# A minibinder against the copper chaperone PCu(A)C

A methionine on an exposed strand marks this site on PCu(A)C, a copper chaperone from a Gammaproteobacteria bacterium. Hydrophobic side chains lie near it, with polar and charged residues around them. The binder was an 85-residue miniprotein. All structures and binding effects described here were predicted by computer, and none was measured experimentally.

Target sequence: MKSRNLIITSFFLVLFSLNQASAGEHITIHNAWLREAPPAIKVMAGYLQIENTSDKALILISAESSEFERIEFHLSTTKDGIARMQQQDEIVIAPNTTFTFKPGSYHLMLFNNTVPMREGKSTSIKLNFDSGDTHEFDAIVKKSDSNNAHQHHNHH

Starting binder: EEEEINLAEVVAMIEEFFGVTINIEDVEFERLPDGSYILKVVIELPDPDGNTTYYKYNLTVKVTKNEKGRIVLEFKLELIEDDDQ

Co-folded model of the target and the binder:
């Protein structure tokens, strides 16, 4: 007695994969890093790029990490010989753009790390948007892009 | 009525911006009648060109709040010269 055919089972797998593809499609984080600071300094700067591939603006309202007590958004500017640093309430990320956090401009300020933050360590950061959406990414601790090598060469 | 700033956190922001360590006991701190603050401290920064020589600067930081109550820091550096003049 031959069994009937069981071609129906493959249909089940297609539904499972669709669920995983849609959640993060419109937000991509690139080049996330934190600037290593001497242990006595209680704040670190963080940098990243946030790509918004949707047709709608994203409004970033807060960030958090279990390895820091608090994270703030800041903007540094230099104009007409005056350097300024200002905390930002929110970051608006325009549709179909990449918003850049970089030295001398927008950045994260991460306060009071709860564990050592040395070059090469990875730490997780969660972004919260006004929509209620969240996005989590890893940032790596680095000495800098290239500009602060002199401070780090004094000695260990 | 006006919110008190957290001096230690402001000093830490200055330390990260300049890449220096500041002894908080060396910071002169004054609250102005308009609710802003002035911080003054001597810091050492490397020569921008040479990088083996450090120079002392009088750092003045004005701490204000914008319309939304957010902290704004403005920095002024004045080189400290010895008595060559």
């Amino acid at each position: 007695m031959k069994s009937r055919n069981l071609i129906i089972t493959s249909f089940f797998l297609v539904l499972f994969s669709l669920n995983q593809a849609s959640a993060g499609e419109h937000i991509t984080i690139h080049n996330a890093w934190l600037r290593e600071a001497p242990p006595a300094i209680k704040v670190m700067a963080g940098y990243l790029q946030i790509e918004n591939t949707s047709d709608k603006a994203l409004i970033l309202i807060s960030a958090e990490s279990s390895e820091f007590e608090r994270i703030e958004f800041h903007l540094s500017t230099t104009k007409d010989g005056i350097a300024r640093m200002q905390q930002q309430d929110e970051i608006v990320i325009a549709p179909n753009t990449t918003f850049t956090f970089k030295p001398g401009s927008y950045h994260l300020m991460l306060f009071n790390n709860t564990v050592p933050m040395r070059e090469g360590k990875s730490t997780s950061i969660k972004l919260n948007f006004d929509s209620g959406d969240t996005h989590e990414f890893d940032a790596i601790v680095k000495k800098s892009d290239s500009n602060n090598a002199h401070q780090h060469h004094n000695h260990h | 009525e006006e919110e008190e700033i957290n001096l230690a956190e402001v000093v830490a922001m200055i330390e990260e911006f300049f890449g220096v360590t500041i002894n908080i006991e060396d910071v002169e701190f004054e609250r102005l009648p308009d609710g802003s603050y002035i911080l003054k401290v001597v810091i050492e920064l490397p020569d921008p060109d040479g990088n083996t020589t450090y120079y002392k600067y009088n750092l003045t930081v004005k701490v204000t709040k914008n319309e939304k109550g957010r902290i704004v820091l403005e920095f002024k550096l004045e080189l400290i010269e010895d008595d060559d003049q």

At the start, binder strand 4 paired with the target's strand through backbone hydrogen bonds from I71, L73 and F75 to target Q87, M85 and A83, respectively. Binder helix 1 lay alongside, with M13 against target H74, M85, M109 and F111. Each candidate was made from, and compared with, the best design so far, called the reference. Substituted positions always belong to the binder.

## Helix 1 and the hydrophobic patch

The first candidate changed E to I at position 16 and F to M at position 75, and predicted affinity rose sharply. In helix 1, E16 had rested against target A45, whereas isoleucine also reached V43, M44 and M109. On strand 4, M75 kept the phenylalanine's backbone bond and contact with target A83. Taking a charge off a hydrophobic patch plausibly helped, although the substitutions were not tested separately. Both entered the reference.

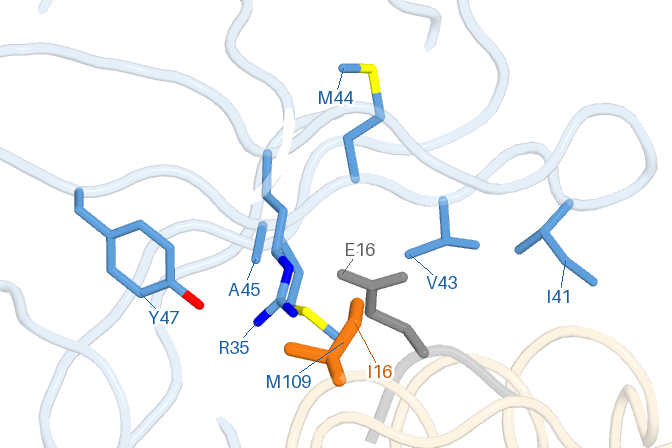
E to I at position 16 near target V43, M44, A45 and M109, with the old side chain gray, the new one orange and target residues blue. Only one of the repeated predictions is pictured each time, with dashes for its possible hydrogen bonds; the text counts only contacts that most of the models share.

Changing F to I at position 17 was predicted to impair binding severely. The helix's phenylalanine had spanned target S76, A83 and M85, but isoleucine reached only M85. Binder M13 gained contact with target F111, yet the shorter, branched side chain apparently could not replace the ring. F17 stayed.

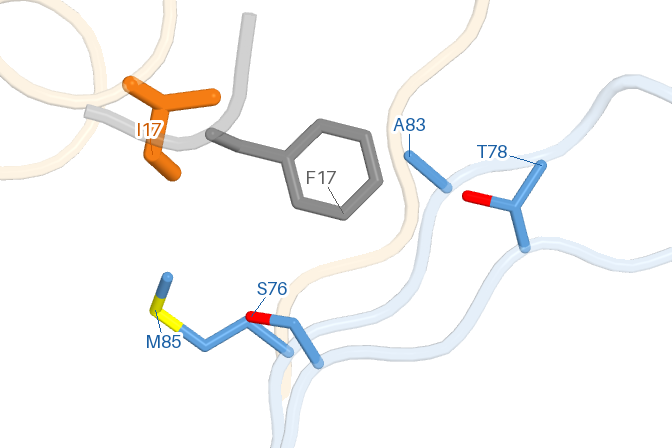
F to I at position 17, with target S76, T78, A83 and M85.

## Strand 4 and the charged contacts

With K to R at position 40 and E to D at position 74, the modelled interface improved. Position 40, on strand 2, had no steady target contact in either form. D74 preserved the salt bridge to target R84, and its close contact moved from R84 to I82, while binder I16 picked up target I41. Position 74 was the likelier contributor, being at the interface, but it was not isolated. Both substitutions were carried forward.

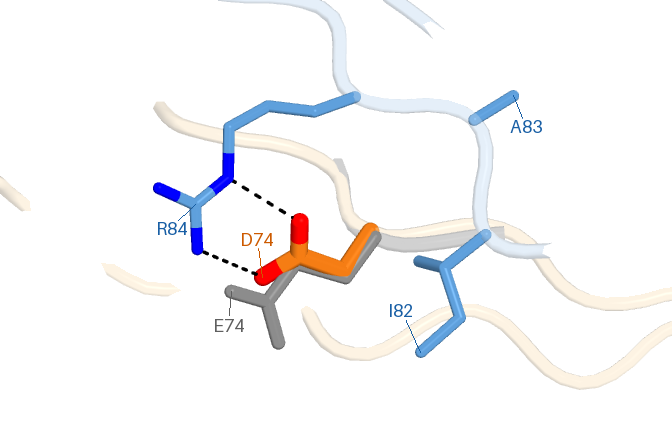
E to D at position 74, with target I82, A83 and R84.

R to L at position 70 was predicted to boost binding. The arginine had lain against target Q87 and D89 and formed a salt bridge with D89. Leucine gave up that bridge but touched Q88 as well. Close packing may have been worth more here than a charge pair that had to compete with water. L70 joined the reference.

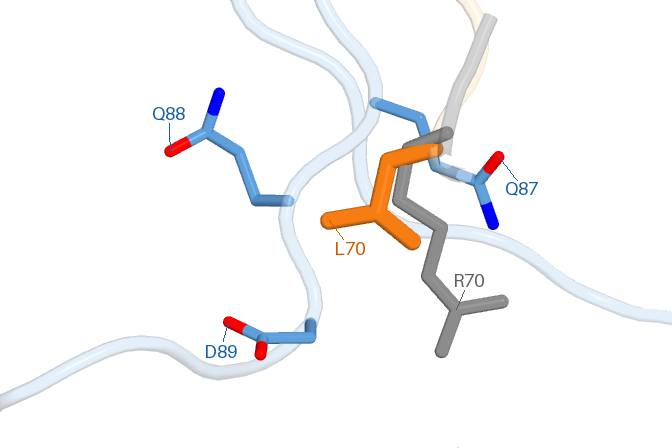
R to L at position 70, with target Q87, Q88 and D89.

The next candidate combined E to D at position 9 with D to S at position 74, and predicted affinity fell steeply. E9, in helix 1, had paired with target R70 and leaned on F111, while D74 had paired with target R84. Shortening one acid and removing the other could have weakened both bridges, but the complex was modelled too uncertainly to tell. Neither substitution was kept.

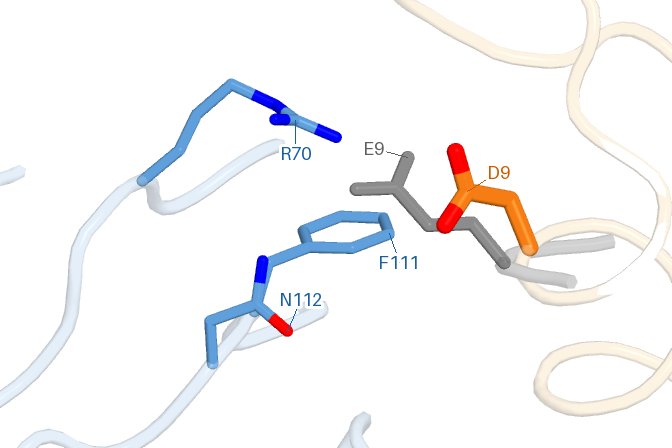
E to D at position 9, laid onto the earlier pose beside target R70, F111 and N112.

## The loop and the flanks of the interface

After V to I at position 20, predicted affinity was essentially unchanged. Either side chain at this loop position only grazed target I41, so the extra carbon seemed to have little to act on. The reference retained valine.

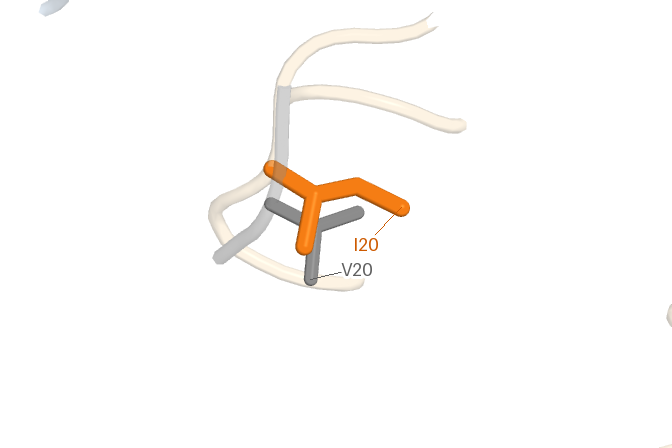
V to I at position 20, with no target residue near enough to be drawn.

When E to Y at position 9 was paired with L to H at position 70, the modelled interface deteriorated. Y9 kept contact with target F111 and exchanged the bridge to target R70 for hydrogen bonds to target E72 and H74. H70 hydrogen-bonded to target Q87 and D89 but lost Q88. The binder shifted, and although I16 gained target A45, M13 left F111 and I71 lost its backbone pairing with Q87. The new hydrogen bonds apparently did not offset these losses, and the candidate was dropped.

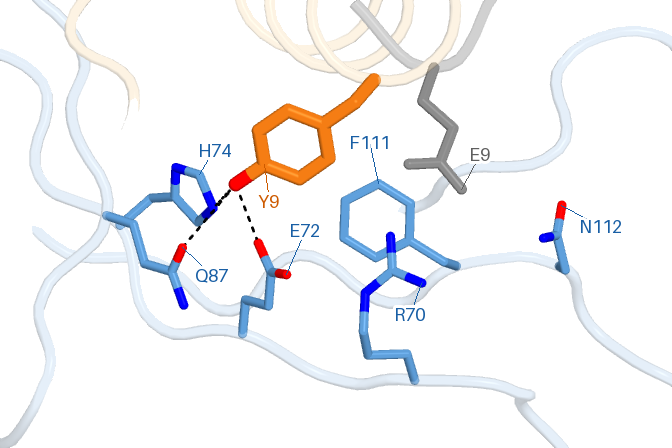
E to Y at position 9, with target R70, E72, H74 and F111.

N to T at position 66 together with V to I at position 72 was predicted to diminish binding greatly. N66, on strand 3, had made no lasting target contact, whereas V72 had nestled against target R84 and Q86. A larger residue might have crowded the paired strands, but no reliable bound arrangement emerged to show it. The reference stood.

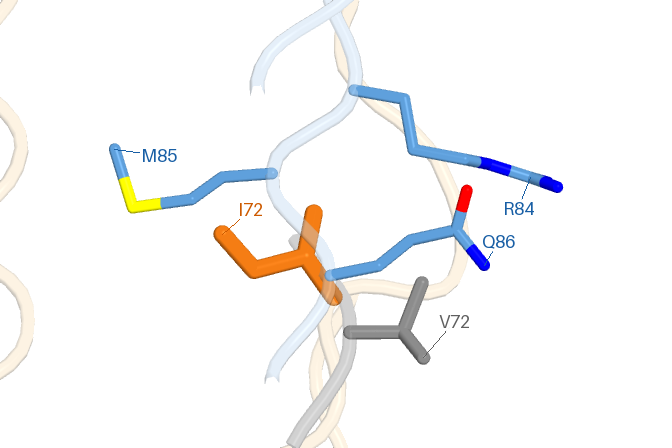
V to I at position 72, laid onto the earlier pose beside target R84, M85 and Q86.

## The helix face and the strand pairing

Substituting I to Q at position 16 and L to Y at position 70 left predicted affinity about level. Q16 touched target V43, M44 and M109, where isoleucine had touched I41 and V43. Y70 retained target Q87 and D89 but not Q88. Binder A12 lost target V43, M13 lost M85, and I71 lost its backbone pairing with Q87. The contacts did not explain why these losses cost so little. The reference was unchanged.

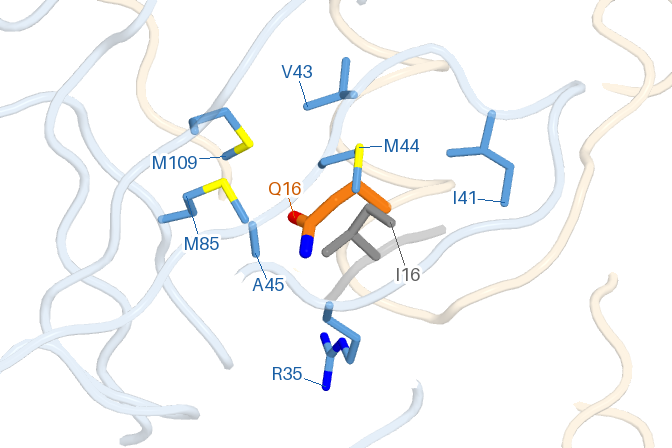
I to Q at position 16, with target I41, V43, M44 and M109.

Predicted affinity was much lower with E to Q at position 9 and D to N at position 74. Q9 stayed against target F111 and hydrogen-bonded to target E72, while N74 only brushed I82, A83 and R84. Both salt bridges were gone. Binder M13 also lost F111, though I16 gained A45. Since these amides resemble the acids in shape, the missing charges were the likely cause, with each one's share unknown. Both acids were retained.

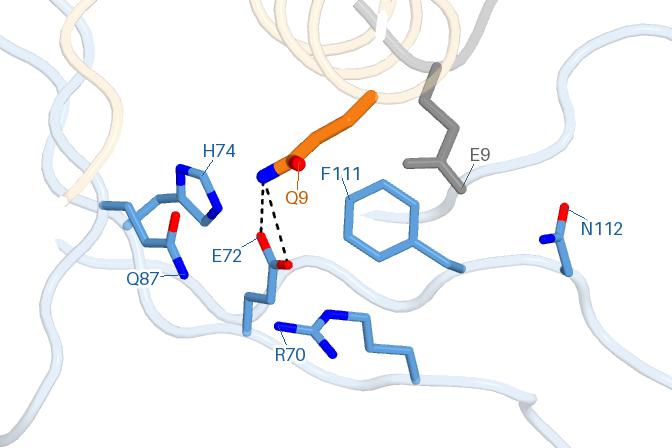
E to Q at position 9, with target R70, E72, H74 and F111.

I to Q at position 16 with M to F at position 75 made no appreciable difference to predicted binding. Q16 lay against target V43 and M44. The restored F75 kept its backbone bond and contact with A83 and added M85, which binder M13 no longer touched. This suggested that the first candidate's gain owed more to removing the charge of E16 than to isoleucine or methionine specifically. I16 and M75 remained.

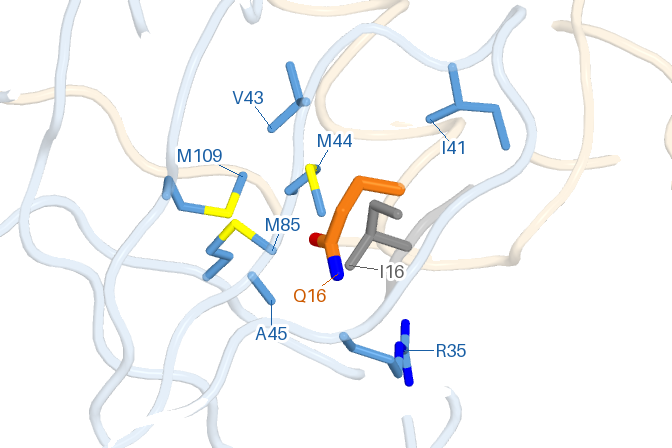
I to Q at position 16, with target I41, V43, M44 and M85.

## Side chains along the helix and strand

The modelled interface deteriorated badly with K to F at position 68 and D to R at position 74. In the reference, loop residue K68 formed a salt bridge with target D89, but phenylalanine found no steady partner. R74 brought a positive charge close to target R84, and binder V72 lost contact with that arginine. Repulsion and the lost bridges could both have contributed. The pair was discarded.

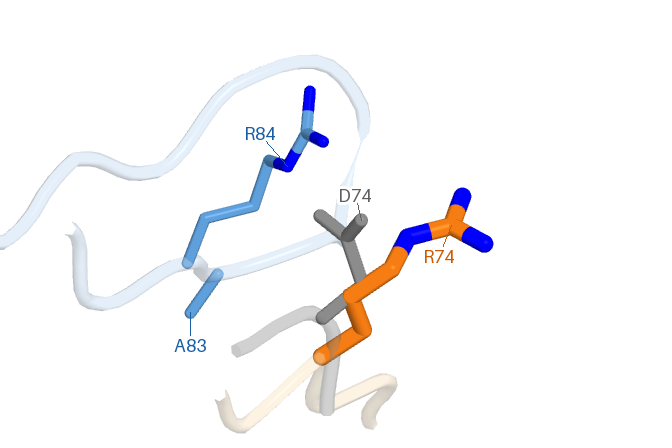
D to R at position 74, with target A83 and R84.

A candidate carrying A to I at position 12 and D to W at position 74 had far lower predicted affinity and was not adopted. The small A12 had sat against target V43, where isoleucine may not have fitted, and tryptophan could not supply a charge for target R84. These remained inferences, because the binder could not be placed with confidence.

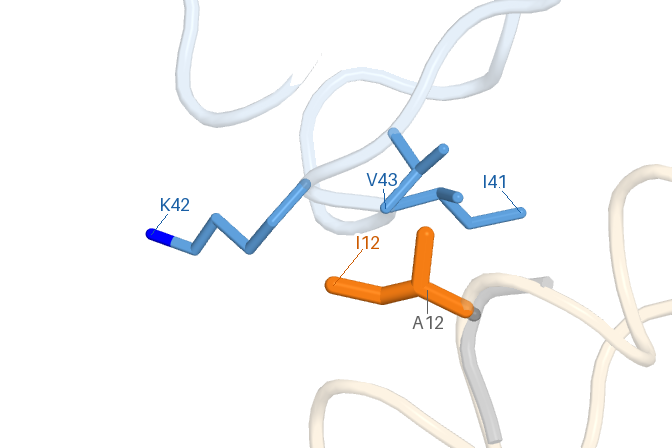
A to I at position 12, laid onto the earlier pose beside target I41, K42 and V43.

E to Q at position 9 plus I to V at position 16 was predicted to impair binding heavily. Q9 still touched target F111 but lacked the bridge to target R70, and binder M13 again lost F111. V16 traded target I41 and V43 for A45, M109 and a backbone hydrogen bond to R35. The result fitted a need for glutamate at position 9, though valine may have shared the cost. Neither was carried forward.

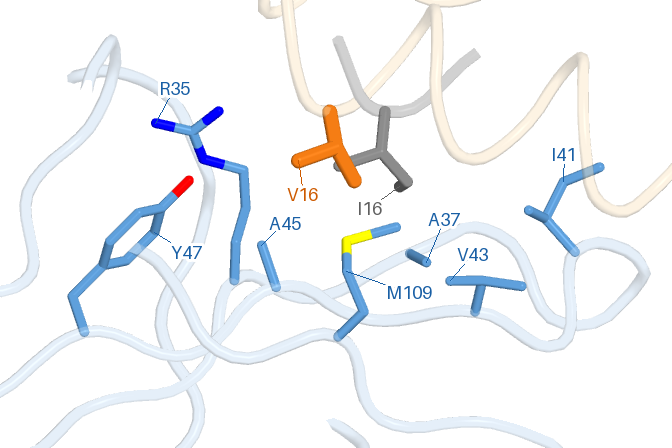
I to V at position 16, with target R35, I41, V43, A45 and M109.

With L to V at position 70 and L to E at position 77, predicted affinity fell a long way. The binder shifted, and the shorter V70 held only target Q87, losing Q88 and D89. Position 77 had no steady target contact either way, although a charge there might have disturbed the binder's own strand 4. Both leucines stayed.

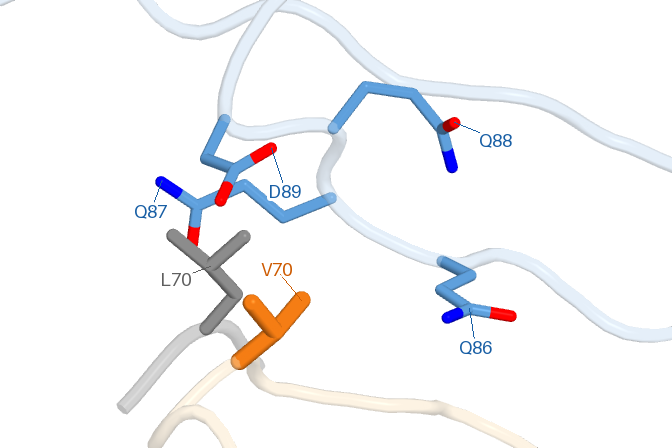
L to V at position 70, with target Q87, Q88 and D89.

Combining T to I at position 21 with V to I at position 72 was predicted to diminish binding drastically. Loop residue T21 had only skimmed target P38, while V72 had contacted R84 and Q86. As with the earlier I72 candidate, no dependable complex was obtained. That cast suspicion on the shared isoleucine, though it was never tried alone. The reference was kept.

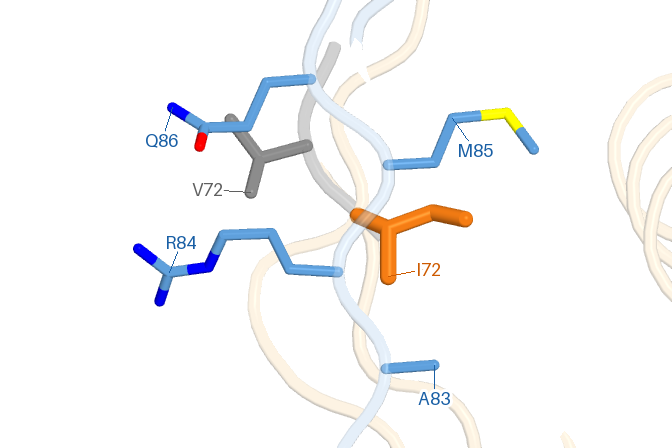
V to I at position 72, laid onto the earlier pose beside target R84, M85 and Q86.

## What the target wants from a binder

The best design was the fourth candidate, which differed from the start by I16, R40, L70, D74 and M75. Its interface was modelled confidently, and its predicted affinity was far higher than the starting binder's.

Final binder: EEEEINLAEVVAMIEIFFGVTINIEDVEFERLPDGSYILRVVIELPDPDGNTTYYKYNLTVKVTKNEKGLIVLDMKLELIEDDDQ

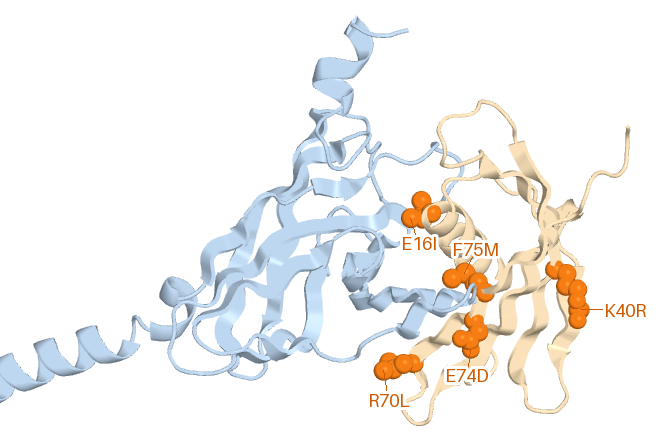
The final complex, with the target pale blue, the binder pale orange and side chains differing from the start as orange spheres.

The predictions favored a strand whose backbone paired with target Q87, M85 and A83 through binder positions 71, 73 and 75, beside a helix that covered the hydrophobic patch with M13 and the ring of F17. Position 16 suited an uncharged residue, either isoleucine or glutamine, and position 75 accepted methionine or phenylalanine. Leucine was preferred to arginine at position 70, with tyrosine apparently tolerated.

On evidence from paired substitutions, the predictions also favored E9 facing target R70, an acid at position 74 facing R84, and K68 facing D89. They argued against isoleucine at position 17 and, less directly, against shortening or neutralizing E9, placing a neutral or positive residue at 74, using valine at 70, or enlarging A12 or V72.